Mutations in a nanobody designed against a Baekduia soli anti-sigma factor antagonist

Target, the anti-sigma factor antagonist from Baekduia soli (possibly a single domain): MPPVSRPPASEPFRIDARPRAGGATVLAVAGEVDLVSAPELAAAIAAAGGGPVVVDLSEVVFMDSSGLNVILQATRSARAEGWSFAVAPQLSEPVARLFELTAMDGYLPFDGRA

Starting nanobody, numbered sequentially along the chain: EVQLVESGGGTVQPGGSLRLSCEVSGTFFSVMRAGWDRQAPGKQRELVATINLFDLIKYADSVKGRFAISRDKDKNTVYLEMNNLKPEDTAVYYCDVRTLNIRTGEPSHSWGQGTQVTVSS

Computed backbone of the complex, before any changes:
């Protein structure tokens, strides 16, 4: 899947794992989530196992179907295996557009929602 | 930027079946989600079924268990199999497609012209 749009200069991809009250791990993702970086996000989600995981996509400047698939697979795995996975509700504009375009916003679990 | 070719409507008796098709054509596009809305006379247009690029499917409660949405990625065609049709399914069915231009990144939202489905007792 080719990207929807790209910023003029690349942002470095990074993931910062941050503990949160209640035993949750927040994975703060920045930069571009694409074919190259998506496996790193998948690995970080897997490594954060043992408690609730929240992925914060508010600083993601670009995401394609590879990144979206990681989020989908984490959602499916969490539901099937009985652990907690959610997406932080504050989304960057590119991610929010992608979620709306694909109707994923009606499927994905958002943190802080009933 | 894309063209939709709808087919498969018609008139059937209650309990009958129909299959709707929506072929998406154009250049440099990718289908992000597709499906059908319907509108009966004097009623609001309602979502019937959608399928996205990962084959995640959503149905209106009124059609669950009777309708099945699917797609053929090679033909860029979406299908709605409508079984056990009831008089309340009578409506114009509109193909509803969202695409992405793979060269420019521009999204597009397209509706078909509509296909009449009539279930008469």
């Amino acid at each position: 899947m080719p990207p929807v749009s790209r910023p003029p200069a690349s942002e470095p991809f990074r993931i910062d794992a941050r503990p949160r009250a209640g035993g949750a791990t927040v994975l703060a993702v920045a930069g571009e989530v694409d074919l190259v970086s998506a496996p790193e996000l998948a690995a970080a989600i897997a490594a954060a196992g043992g408690g609730p995981v929240v992925v914060d996509l508010s600083e993601v400047v670009f995401m394609d179907s590879s990144g979206l698939n990681v989020i989908l697979q984490a959602t499916r795995s969490a539901r099937a295996e009985g652990w907690s996975f959610a997406v932080a509700p504050q989304l960057s504009e590119p991610v929010a557009r992608l979620f709306e375009l694909t109707a994923m916003d009606g499927y994905l679990p958002f943190d802080g929602r009933a | 930027e894309v063209q939709l070719v709808e087919s498969g409507g018609g008139t059937v008796q209650p309990g009958g079946s129909l299959r709707l098709s929506c072929e998406v054509s154009g250049t440099f596009f990718s289908v992000m989600r597709a499906g059908w809305d319907r509108q009966a006379p004097g009623k609001q247009r309602e979502l019937v079924a959608t399928i996205n690029l990962f084959d995640l499917i959503k149905y209106a409660d009124s059609v669950k268990g009777r309708f099945a949405i699917s797609r053929d990625k090679d033909k860029n065609t979406v299908y709605l199999e409508m079984n056990n049709l009831k008089p309340e399914d009578t409506a114009v069915y509109y193909c509803d497609v969202r695409t992405l231009n793979i060269r420019t990144g521009e999204p597009s939202h397209s509706w078909g012209q509509g296909t009449q489905v009539t279930v008469s007792s």

All structures were computed rather than measured, and each effect reflects how a predicted interface scored.

1. R33I, in CDR1, ranked far below the starting design, which served as the baseline. The binder's Arg33 had hydrogen-bonded to the backbone of target Glu100 and packed against Ala103. Isoleucine cannot make that side-chain bond, and the mutant could not be placed reliably on the target.

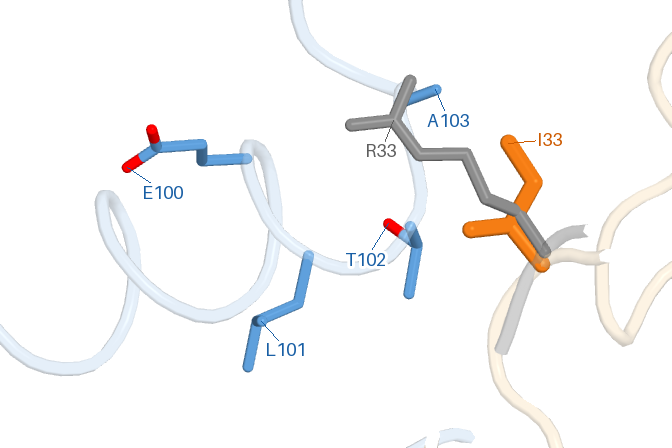
R33I near target Glu100 to Ala103, with the old side chain gray, the new one orange and target residues blue. Only one of the repeated predictions is pictured each time, with dashes for its possible hydrogen bonds; the text follows the consensus of the predictions, so the two can differ.

2. R98L, in CDR3, was computed to be highly unfavorable. The binder's Arg98 had rested against target Leu101. Although leucine might seem a natural partner for that residue, no dependable complex emerged, suggesting that arginine's reach or charge mattered.

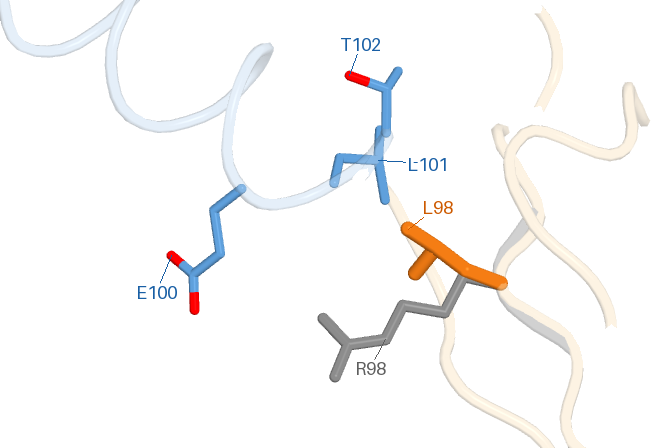
R98L overlaid on the baseline pose, beside target Glu100, Leu101 and Thr102.

3. R33V scored far below the baseline and left the binding mode uncertain. Like isoleucine, valine branches at the beta carbon and offers no side-chain donor to the backbone of target Glu100. Either feature could have been responsible.

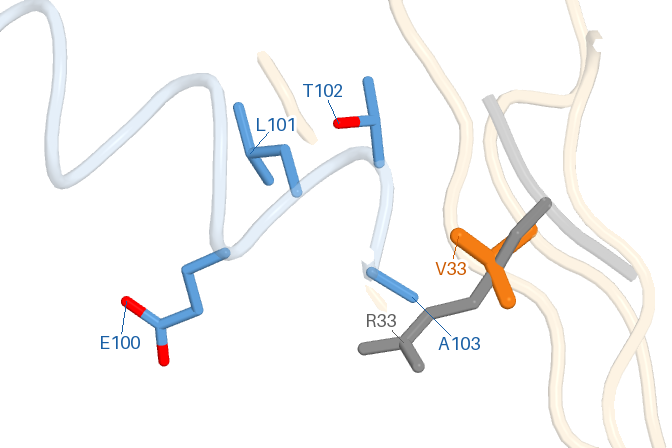
R33V with target Glu100 to Ala103.

4. With L53F, in CDR2, predicted affinity was much lower. The binder's Leu53 had packed against target Thr102, and the mutant had no well-defined placement. A rigid aromatic ring may have been too bulky there.

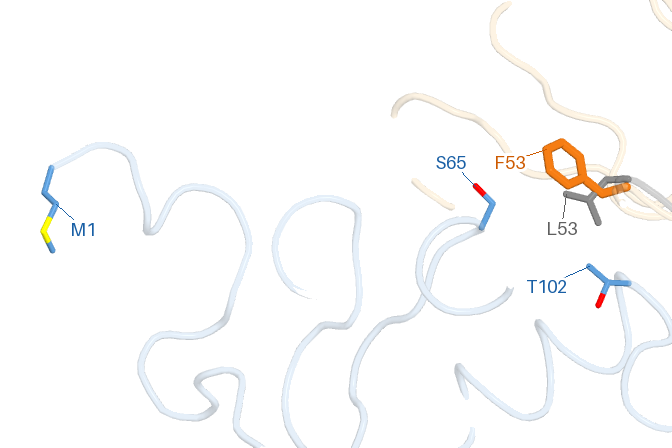
L53F with target Met1, Ser65 and Thr102.

5. P107V, in CDR3, ranked much lower and yielded no trustworthy complex. The binder's Pro107 had lain against target Leu101. Valine is similarly small and nonpolar, so proline's ring shape or its restraint of the loop may have been what counted.

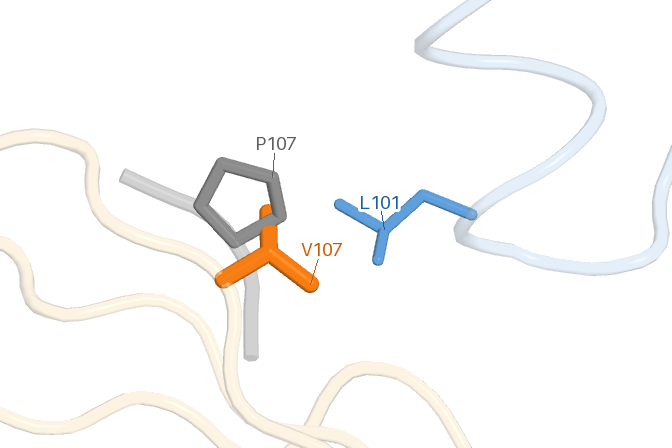
P107V beside target Leu101.

6. L56Y, in CDR2, was predicted to bind far worse. The binder's Leu56 had occupied a hydrophobic patch formed by target Leu72, Met104 and Tyr107. Tyrosine's larger, hydroxyl-bearing ring plausibly fitted this patch poorly, and the mutant's orientation was unresolved.

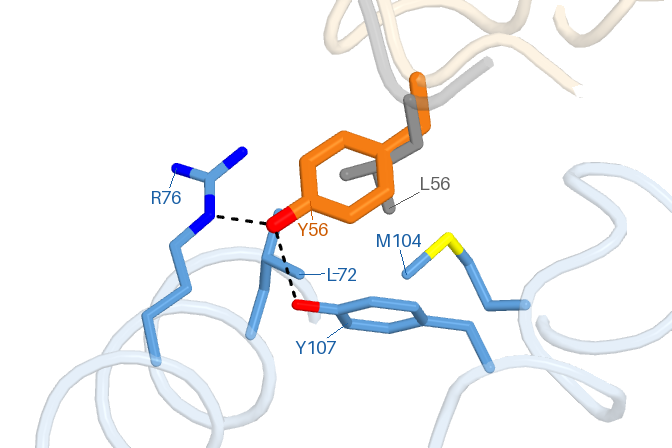
L56Y with target Leu72, Arg76, Met104 and Tyr107.

7. S30L, in CDR1, scored far below the baseline, without a credible docking arrangement. The binder's Ser30 had only grazed target Met1, so the contacts did not explain a loss this large.

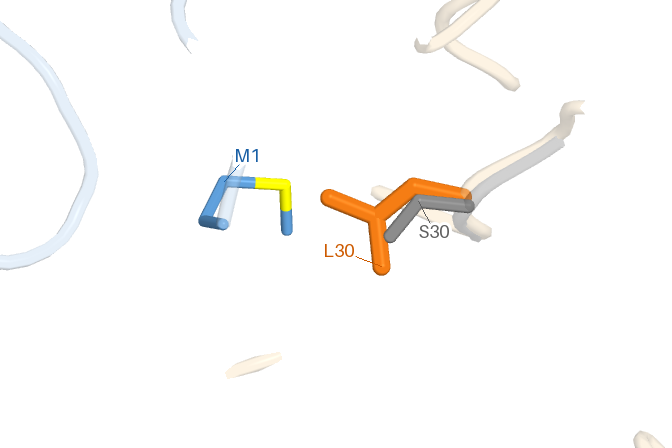
S30L overlaid on the baseline pose, near target Met1.

8. G105N, in CDR3, ranked higher and became the new baseline. The binder's Gly105 had brushed target Val4, and Asn105 made similarly faint contact with Phe62. Neither contact accounted for the gain, although replacing a flexible glycine may have steadied the loop.

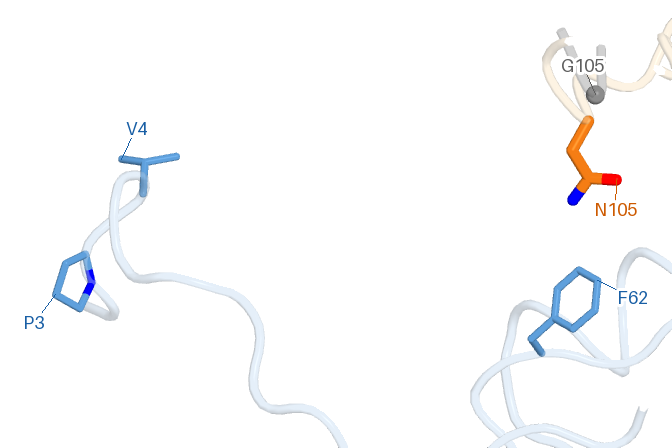
G105N with target Pro3, Val4 and Phe62.

9. N52F in CDR2, combined with P107F in CDR3, was computed to be strongly unfavorable, and the complex could not be modelled with confidence. The binder's Asn52 had hydrogen-bonded to the backbone of target Thr102, while Pro107 had packed against Leu101. The pair removed that bonding group and added bulky rings, but the effect could not be assigned to either mutation.

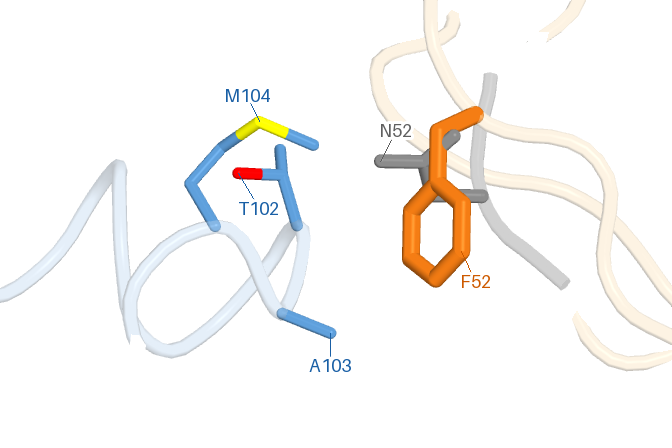
N52F with target Thr102, Ala103 and Met104.

10. For M32A, in CDR1, predicted affinity was lower than for the baseline. The binder's Met32 had spanned target Leu101 and Thr102, whereas alanine reached only Leu101. The shorter side chain probably left this helical surface less well covered.

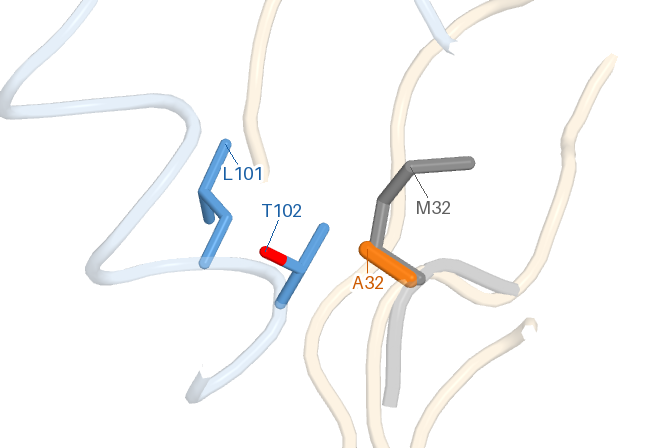
M32A with target Leu101 and Thr102.

11. R33L in CDR1, together with F54I in CDR2, scored above the baseline, and both were carried forward alongside G105N. The binder's Leu33 kept the packing against target Ala103 but lost the hydrogen bond to the Glu100 backbone, which the binder's Arg98 now supplied. Its Phe54 had contacted target Leu68, Asn69, Leu72 and Met104, and Ile54 retained the hydrophobic partners while exchanging Asn69 for Ser65. Neither mutation was tested alone, so the credit could not be divided. Arginine was evidently dispensable at position 33 in this setting, hinting that beta branching had hindered the earlier isoleucine and valine mutants, though their backgrounds differed.

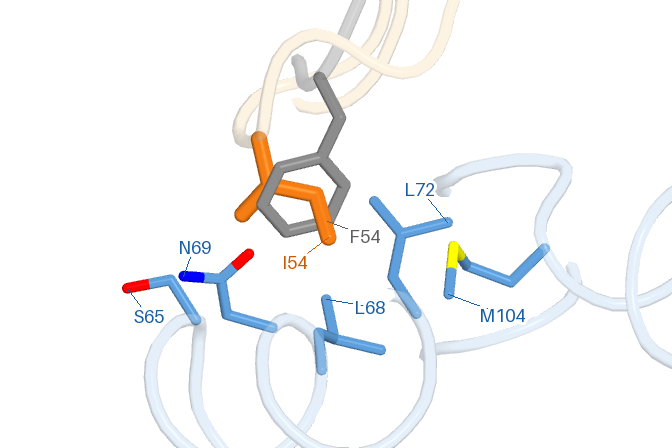
F54I with target Ser65, Leu68, Asn69, Leu72 and Met104.

12. N105H ranked about level with the baseline and was not retained. Both asparagine and histidine at this CDR3 position made only glancing contact with target Arg97, consistent with a peripheral site that accepts either polar side chain.

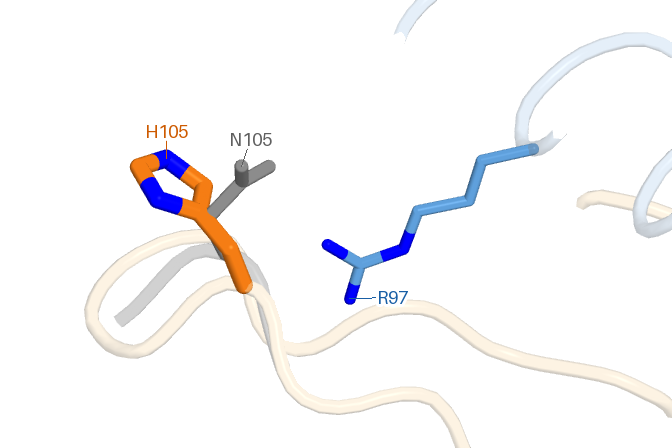
N105H near target Arg97.

13. L56Y, now made in the updated baseline, was predicted to bind much worse. The binder's Leu56 had packed against target Leu72 and Tyr107, and tyrosine again left no convincing pose. The same result in two backgrounds strengthened the inference that this patch suits leucine better than a large polar ring.

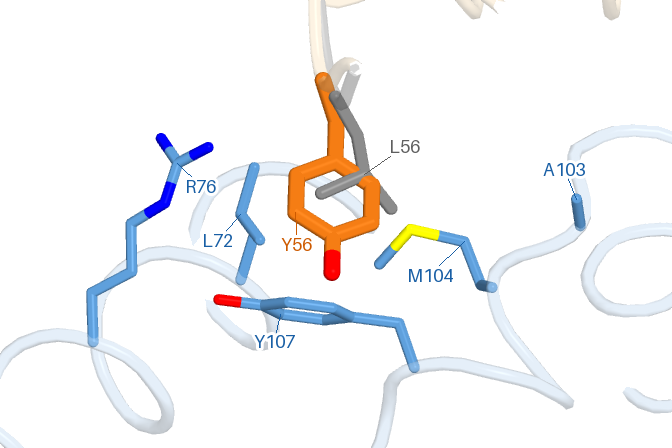
L56Y overlaid on the baseline pose, with target Leu72, Arg76, Ala103, Met104 and Tyr107.

14. N105W scored below the baseline. Where the binder's Asn105 had lightly touched target Arg97, tryptophan packed against Pro2, Pro3 and Arg6. Added contact thus brought no benefit, perhaps because this proline-rich N-terminal segment is mobile and makes a poor anchor.

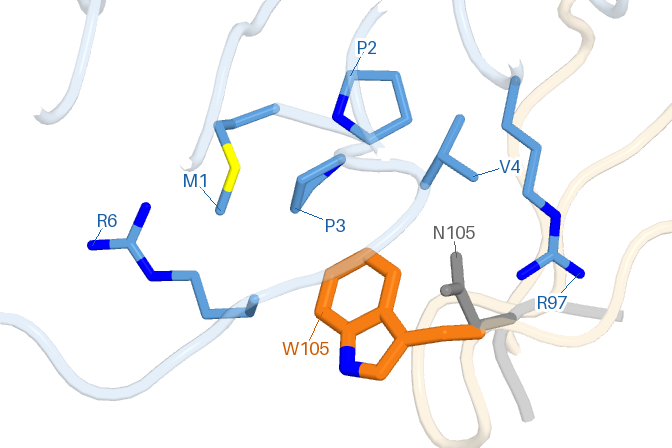
N105W with target Met1 to Val4, Arg6 and Arg97.

15. R98K left predicted affinity essentially unchanged, and the baseline kept arginine. The binder's Arg98 had hydrogen-bonded to the backbone of target Glu100, while lysine only skimmed Glu100 and Leu101. That bond therefore appeared nonessential. Given the earlier leucine result, a long, positively charged side chain near the acidic Glu100 may have mattered more.

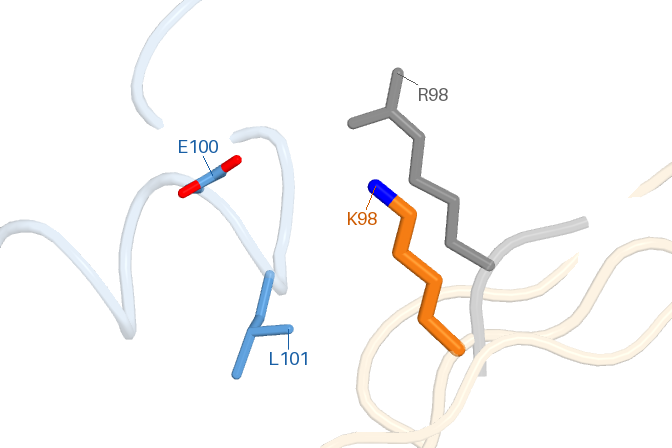
R98K with target Glu100 and Leu101.

16. K58Y, in CDR2, was computed to be favorable and was added to the baseline. Neither lysine nor tyrosine at this binder position touched the target consistently. The contacts offered no explanation, and any effect may have been indirect.

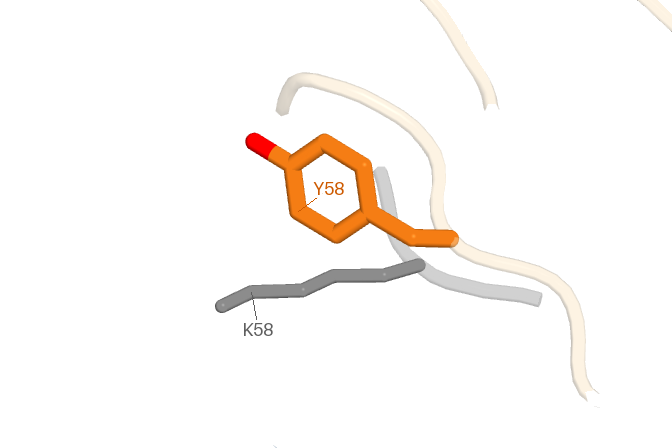
K58Y, with no target residue close enough to be drawn.

17. L33I combined with R98W ranked far lower, with no reliable placement on the target. The binder's Leu33 had packed against target Ala103, and its Arg98 had bonded to the Glu100 backbone. Beta branching at position 33 and loss of charge at 98 both echoed earlier unfavorable mutants, but their contributions could not be separated here.

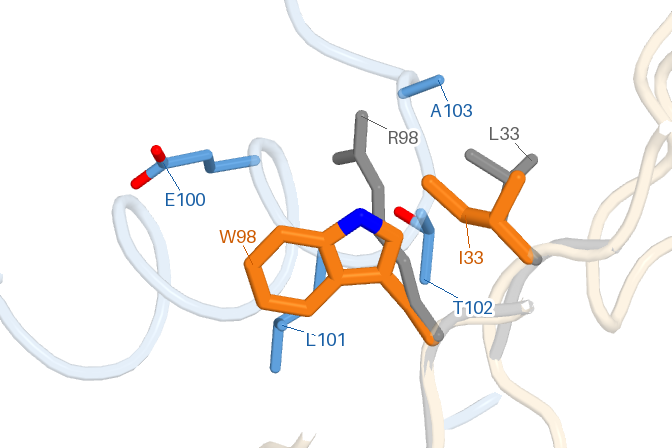
L33I and R98W overlaid on the baseline pose, with target Glu100 to Ala103.

The best design overall was mutant 16, carrying R33L, F54I, K58Y and G105N. It ranked far above the starting nanobody, and its interface was predicted with confidence.

Final nanobody: EVQLVESGGGTVQPGGSLRLSCEVSGTFFSVMLAGWDRQAPGKQRELVATINLIDLIYYADSVKGRFAISRDKDKNTVYLEMNNLKPEDTAVYYCDVRTLNIRTNEPSHSWGQGTQVTVSS

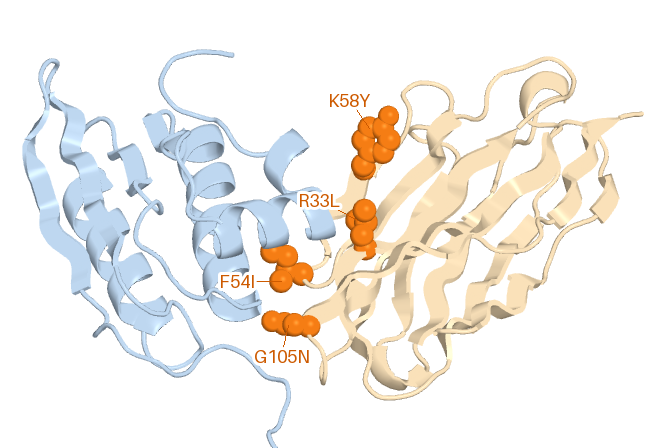
The final complex, with the target pale blue, the binder pale orange and side chains that differ from the start as orange spheres.

Overall, the predictions favored aliphatic side chains against the target's largely hydrophobic helical surface. In the final model, the binder's Ile54 covered target Ser65, Leu68, Leu72 and Met104, and Leu56 covered Leu72, Met104 and Tyr107. Binder Leu53 packed against target Ser65 and Thr102, Met32 against Leu101 and Thr102, Leu33 against Ala103, and Pro107 against Leu101.

Polar contacts completed the interface. The binder's Asn52 bonded to the backbone of target Thr102, and its Arg98 to that of Glu100, although lysine served about equally well at position 98. The backbone of binder Asn105 bonded to target Arg97 in this model, and a modest polar residue, asparagine or histidine, was preferred at 105. Tyrosine was favored at binder position 58 despite lacking steady contact.

The predictions disfavored aromatic rings at binder positions 53 and 56, beta-branched residues at 33, shortening of Met32, and replacement of Pro107 or of the positive charge at 98. Larger hydrophobic residues facing the target's N terminus, leucine at 30 and tryptophan at 105, also ranked lower. The evidence for keeping Asn52 was weaker, since it was changed only in a double mutant.